The target was the putative transposase InsN for insertion sequence element IS911B, from Enterobacterales.

Target sequence: MKKRNFSAEFKRESAQLVVDQKYTVADAAKAMDVGLSTMTRWVKQLRDERQGKTPKASPITPEQIEIRKLRKKLQRIEMENEILKRLL

Starting binder sequence: SELLRITKRIARSIIATYREAVEDVKSWPDKSREEERLLARLIRLYNELVSLADQLDAEEDPKEQHRLAEAIIATSDKINQTQRESIAAASQ

Here is the predicted structure of the unmutated complex.
């Protein structure tokens, strides 16, 4: 089963392509094989951190957690639906 | 047959996962009018999916079994599309 879990280190290193090494967000997203919105979020987090803003100690917003849960369930359903299509 | 048994099991797995997804969306606070409309549509499609799975369980004619399986796929596709719209609405 293919699941994408990103360590904090991977997220930081990916965003550093944009912040430190002059990649566009689109090029970094392609290079690291992540979504454009994902890379955009990570780049903002890194920039906020470096501009002296204190990162929140808490995780992502409750709304983002619920959307992630739903997206994972939809991916599972999409896979199962494709299996049914192939069986027919 | 084994093919039919696998089909029925996957359909029930889809129903169980979708039930959880509907409950998740129900729990979201401060839904917009569009999100509420999409949730109502999801519930209707979910009920249709359950009905189709129940019909498939009871059906013994292979031609009808195939037609019911195709209907389950079509309904599941509609559910997936509606859920993607719900995610998009929630992300606004």
């Amino acid at each position: 089963m293919k699941k994408r879990n990103f360590s904090a280190e991977f997220k930081r290193e990916s965003a550093q392509l944009v912040v430190d090494q002059k990649y566009t967000v689109a090029d970094a997203a392609k290079a690291m094989d992540v979504g454009l919105s994902t890379m955009t979020r990570w780049v903002k987090q890194l920039r906020d951190e470096r501009q002296g803003k204190t990162p929140k100690a808490s995780p992502i917003t409750p709304e983002q957690i619920e959307i992630r849960k739903l997206r994972k369930k939809l991916q599972r359903i999409e896979m199962e639906n494709e299996i049914l299509k192939r069986l027919l | 047959s084994e093919l039919l048994r696998i089909t029925k099991r996957i359909a029930r797995s889809i129903i169980a996962t979708y039930r959880e997804a509907v409950e998740d969306v129900k729990s979201w606070p401060d839904k917009s009018r569009e999100e509420e409309r999409l949730l109502a549509r999801l519930i209707r499609l979910y009920n249709e999916l359950v009905s189709l799975a129940d019909q498939l369980d009871a059906e013994e004619d292979p031609k009808e079994q195939h037609r019911l399986a195709e209907a389950i796929i079509a309904t599941s596709d509609k559910i997936n599309q509606t859920q993607r719209e719900s995610i998009a609405a929630a992300s606004q």

Nothing was measured at the bench: all structures and effects on binding are computed predictions.

## Trial 1: I10H

The mutation I10H, in the binder's first helix, was inferior by the score to the starting design, which served as the initial reference. It exchanged a branched hydrocarbon for a more polar imidazole ring. Neither binder could be placed reliably on the target, so no particular contact could account for the decline.

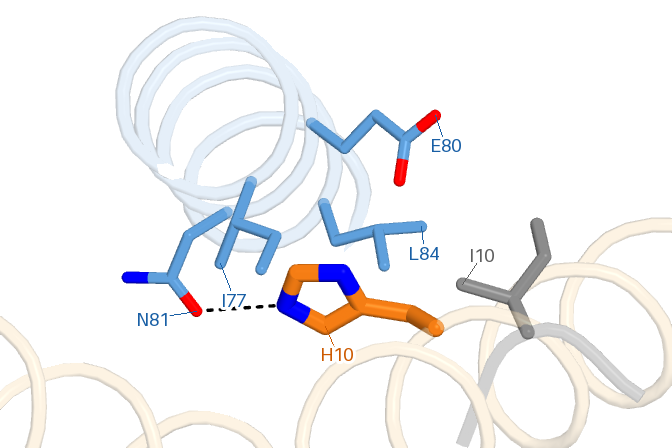
I10H near target I77, E80, N81 and L84, with the old binder laid onto the new pose; the old side chain is gray, the new one orange and the target's residues blue. In every panel, a dashed line is a polar contact in that particular model; only those that persist from model to model count as bonds in the text.

## Trial 2: T17E

T17E, further along the same helix, was also inferior by the score. Glutamate generally suits a helix better than threonine does, but it is longer and carries a negative charge. With both binding modes uncertain, the cause remained unresolved.

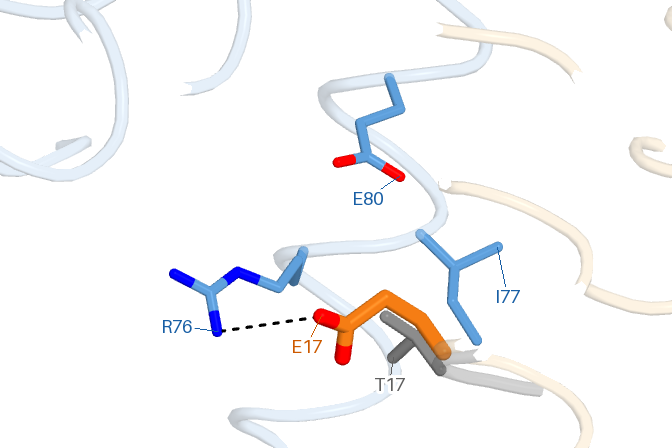
T17E with target R76, I77 and E80, the old binder superposed on the new pose.

## Trial 3: I10K/I73Y

Combining I10K in the first helix with I73Y in the third gave a variant inferior to the reference by the score. Two aliphatic side chains gave way to a charged one and a bulky aromatic one. There was no dependable pose to interpret, and neither mutation was tested alone.

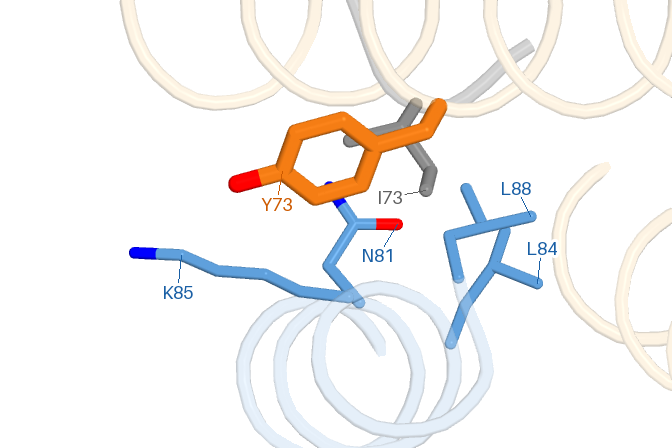
I73Y among target N81, L84, K85 and L88.

## Trial 4: S13Y

By the score, S13Y was inferior to the reference. This first-helix position kept a hydroxyl group but now carried it at the end of a large ring. The added bulk may have been unwelcome, although the modelled complexes were too uncertain to show this.

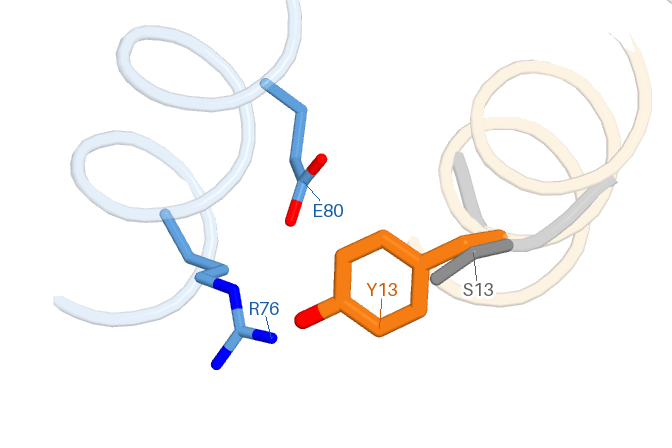
S13Y beside target R76 and E80, with the old binder laid onto the new pose.

## Trial 5: D77E

D77E, in the third helix, left the score essentially unchanged. The mutation preserved the negative charge and lengthened the side chain by a methylene group. The binder's placement stayed ambiguous, and aspartate was retained.

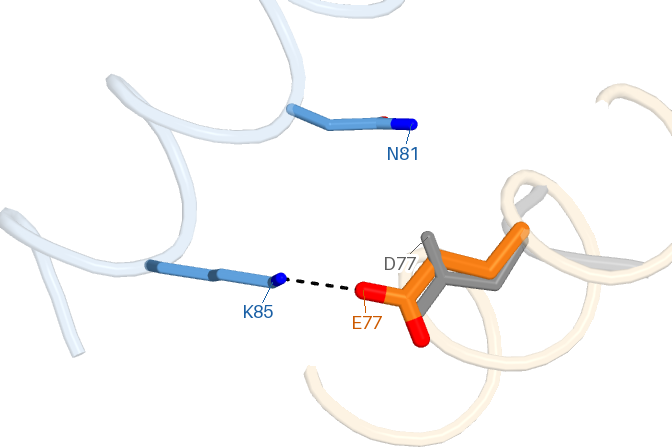
D77E with target N81 and K85, the old binder aligned to the new pose.

## Trial 6: T17S/D30N

The pair T17S/D30N proved inferior by the score. It removed a methyl group from the first helix and a negative charge from the following loop. Without a trustworthy pose, contacts offered no explanation, and the starting design remained the reference.

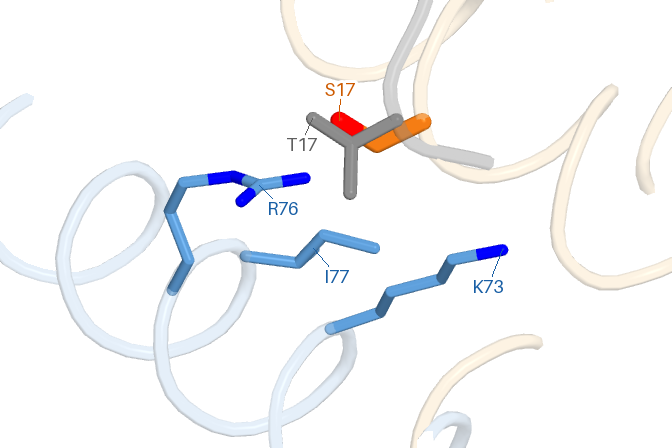
T17S near target K73, R76 and I77.

## Trial 7: Q83L

Q83L, in the third helix, was far superior by the score. Whereas the glutamine-bearing binder had no well-defined placement, the variant adopted one in which L83 rested against target L70 and L74.

These target leucines lie about a helical turn apart and present a nonpolar surface. A glutamine amide buried there would give up hydrogen bonds to water with little compensation, while leucine can cover the patch without that cost. This match probably helped settle the binder along the target helix. Q83L was carried forward in the new reference.

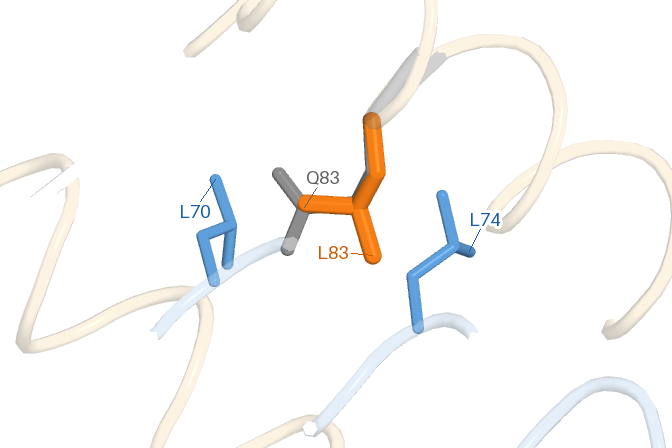
Q83L with target L70 and L74.

## Trial 8: I14L/E20F

I14L/E20F was far inferior to the new reference by the score. Both positions lie in the first helix, where I14 had contacted target E80 and E20 had lain against target K73. The variant could no longer be positioned with confidence. Altered branching at position 14 may have spoiled the fit, or replacing an acid with an aromatic ring beside a lysine may have been costly; the trial did not separate these possibilities.

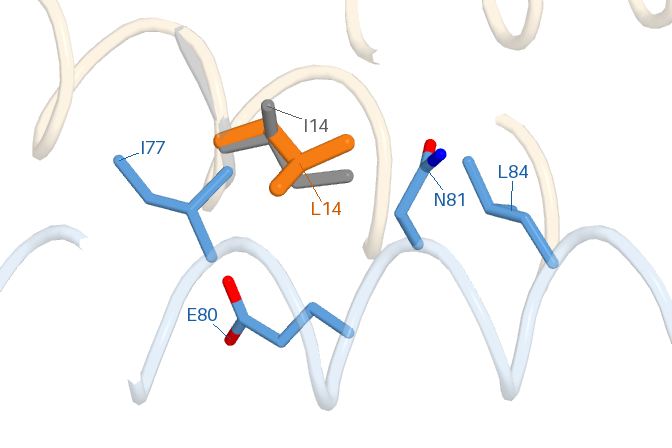
I14L with target I77, E80, N81 and L84, the variant laid onto the earlier design's pose.

## Trial 9: I87K/Q92H

With I87K/Q92H, the design was inferior by a wide margin in the score. In the reference, third-helix I87 packed against target L70 and R71, while the terminal Q92 made no consistent contact. After the mutations, the pose became unreliable. Lysine at position 87 would bring a positive charge to a leucine and an arginine, making it the more plausible cause, though it was not isolated.

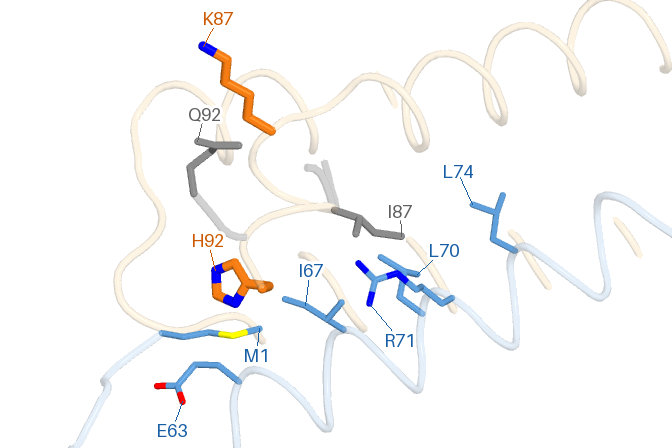
I87K/Q92H with target residues including I67, L70, R71 and L74, the variant superposed on the earlier pose.

## Trial 10: I73W/S76Y

The third-helix pair I73W/S76Y was far inferior by the score. Binder I73 had nestled among target L84, K85 and L88, and S76 had formed a hydrogen bond with target N81. No credible binding mode emerged for the variant. Two large rings on neighbouring turns may have crowded a region where the helices approached closely, although either could have been responsible alone.

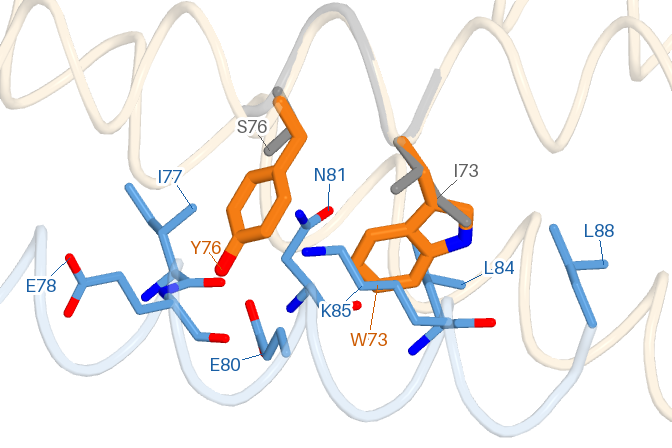
I73W/S76Y with target residues including N81, L84, K85 and L88, the variant aligned to the earlier pose.

## Trial 11: S76K/A90M

S76K/A90M, also in the third helix, yielded a design greatly inferior by the score. The reference had a hydrogen bond from S76 to target N81 and a glancing contact between A90 and target I67, whereas the variant's placement was uncertain. Both mutations put long side chains where short ones had been, so crowding or burial of the lysine charge could have contributed.

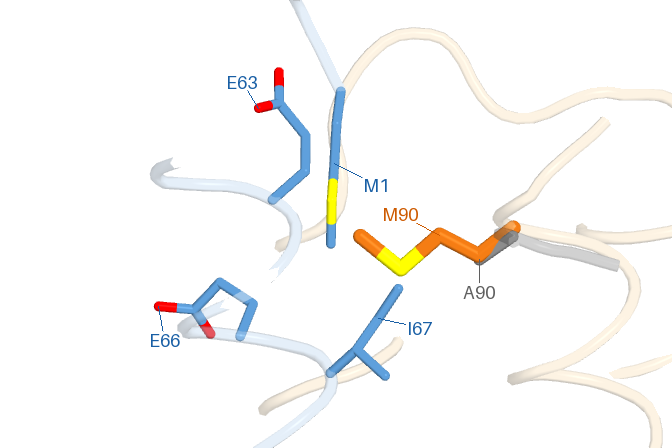
A90M near target M1, E63, E66 and I67, the variant laid onto the earlier pose.

## Trial 12: L3D

L3D, near the beginning of the first helix, was superior by the score. Leucine had packed against target L87, which aspartate only grazed. Elsewhere, binder I6 gained contact with L87, and binder E35 came to lie against target M1 and hydrogen-bond to its backbone.

The reduced local contact did not itself explain the improvement. Aspartate is often favourable in the first turn of a helix, where its charge complements the helix dipole, and it may have allowed a small repositioning. L3D joined Q83L in the reference.

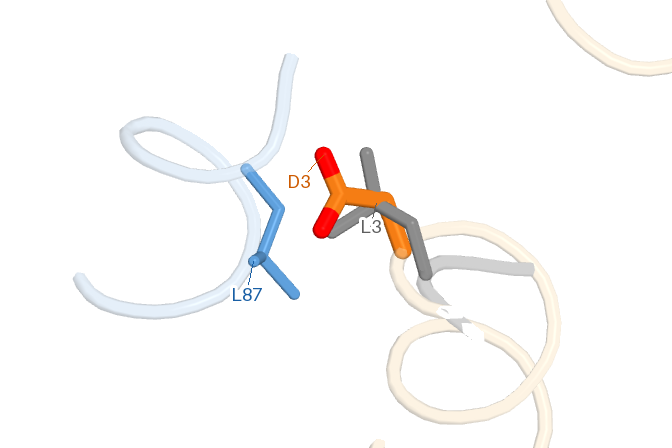
L3D beside target L87, with the old binder laid onto the new pose.

## Trial 13: T17D/D30Q

T17D/D30Q was inferior to this reference by the score. T17 had contacted target K73 and I77; D17 kept the I77 contact and formed a salt bridge with target R76, but also approached the like-charged E80. In the binder's loop, D30 had packed against target K2 and shared a backbone hydrogen bond with it, whereas Q30 merely brushed it. Binder W28 and E35 also lost their contacts with target M1.

Repulsion from E80 may have offset the salt bridge, although the loop mutation could not be excluded as a cause.

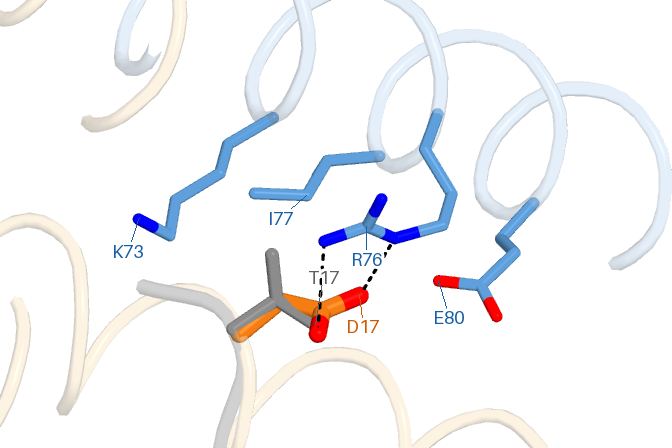
T17D among target K73, R76, I77 and E80.

## Trial 14: D30N

On its own, D30N was comparable to the reference by the score. The loop's backbone hydrogen bond and packing with target K2 disappeared, and N30 found no lasting partner. This suggested that the K2 contact contributed little, and pointed tentatively to position 17 in trials 6 and 13. The mutation was not retained.

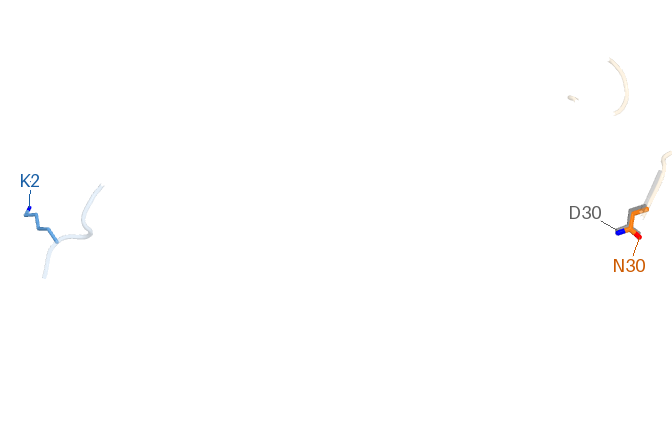
D30N with target K2.

## Trial 15: E35Q/R84F

The score placed E35Q/R84F as inferior to the reference. In the second helix, Q35 lacked the packing and hydrogen bond that E35 had made with target M1. In the third, the salt bridge from R84 to target E78 gave way to a marginal contact between F84 and target L74. Binder W28 also lost contact with target E66. Trading a charge pair for a poorly packed ring was a plausible liability, but its share of the loss was unknown.

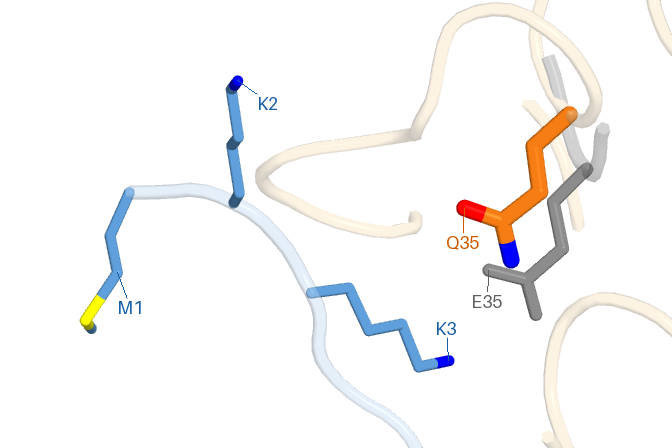
E35Q near target M1, K2 and K3.

## Trial 16: I6E

I6E made no appreciable difference to the score. Glutamate at this first-helix position lay against target L87, as isoleucine had. Its methylene groups could presumably maintain a contact at the edge of the interface while the carboxylate stayed in water. The reference kept I6.

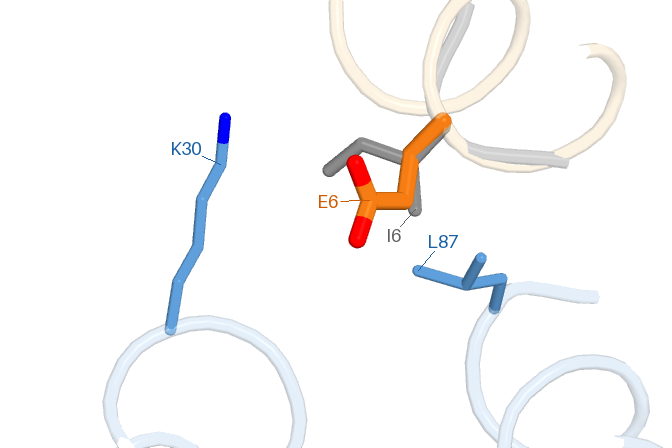
I6E with target K30 and L87, the old binder superposed on the new pose.

## Trial 17: T7F/S76V

T7F/S76V was far superior by the score. In the first helix, T7 had touched only target L84, whereas F7 reached both L84 and L87. In the third, V76 packed against target N81 in place of the serine's hydrogen bond. Binder V25 gained contact with target L70, and binder N80 with target E78, while binder I14 and A69 lost contact with target I77 and L88, respectively.

The phenyl ring probably covered the two leucines more fully, and valine may have added packing without the bulk of tyrosine or lysine. Their separate contributions were not established, and both were kept.

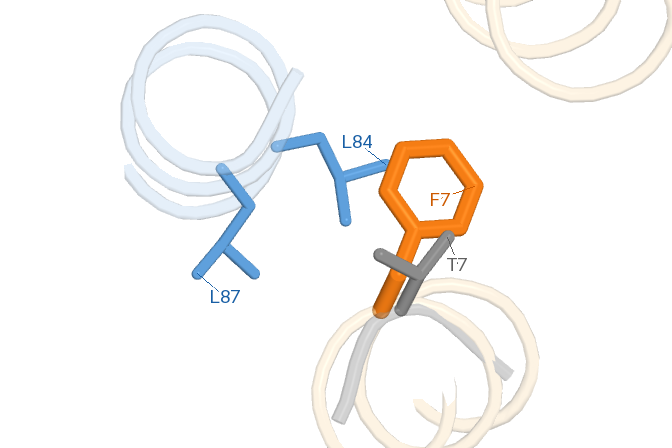
T7F with target L84 and L87.

## The resulting design and its interface

The best design overall carried L3D/T7F/S76V/Q83L. It was far superior to the start by the score, and its interface was predicted with confidence.

Final binder sequence: SEDLRIFKRIARSIIATYREAVEDVKSWPDKSREEERLLARLIRLYNELVSLADQLDAEEDPKEQHRLAEAIIATVDKINQTLRESIAAASQ

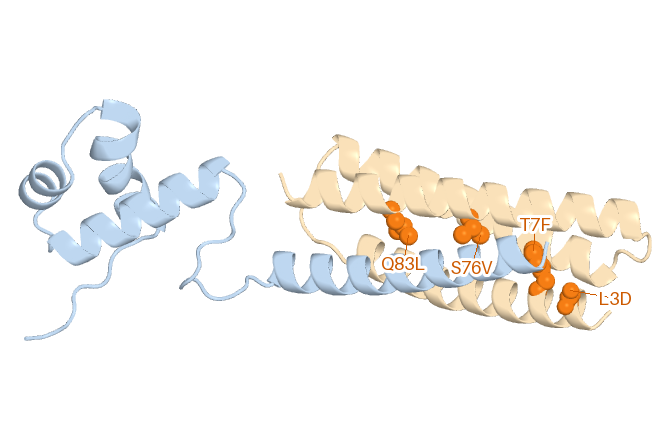
The whole final complex, with the target pale blue, the binder pale orange and the side chains that differ from the start as orange spheres.

The predictions favoured a binder that laid its first and third helices along target residues 66 to 88 and covered the leucines with nonpolar side chains. At one end, binder L83 met target L70 and L74, supported by V25, W28 and I87 around L70; leucine at position 83 had the clearest evidence from a single mutation. At the other end, binder F7, I10, I14 and I73 surrounded target L84, with F7 extending to L87 and I73 to L88. Position 76, facing target N81, appeared to suit a compact residue such as valine, while the peripheral positions 3 and 6 accepted acids.

Polar residues complemented this packing. Binder D24, D77 and R84 formed salt bridges with target K73, K85 and E78, respectively, and binder S13 and D77 hydrogen-bonded to target E80 and N81. Threonine remained the preferred residue at position 17, against target K73 and I77.

The predictions disfavoured histidine at position 10, tyrosine at 13 and glutamate at 17. Paired mutations argued more tentatively against large side chains at 73 and 76, a positive charge at 87, changing I14 and E20 together, and removing R84. Stronger predicted binding was associated with closely fitting hydrophobic residues on the target's leucine patches, with the flanking charge pairs left intact.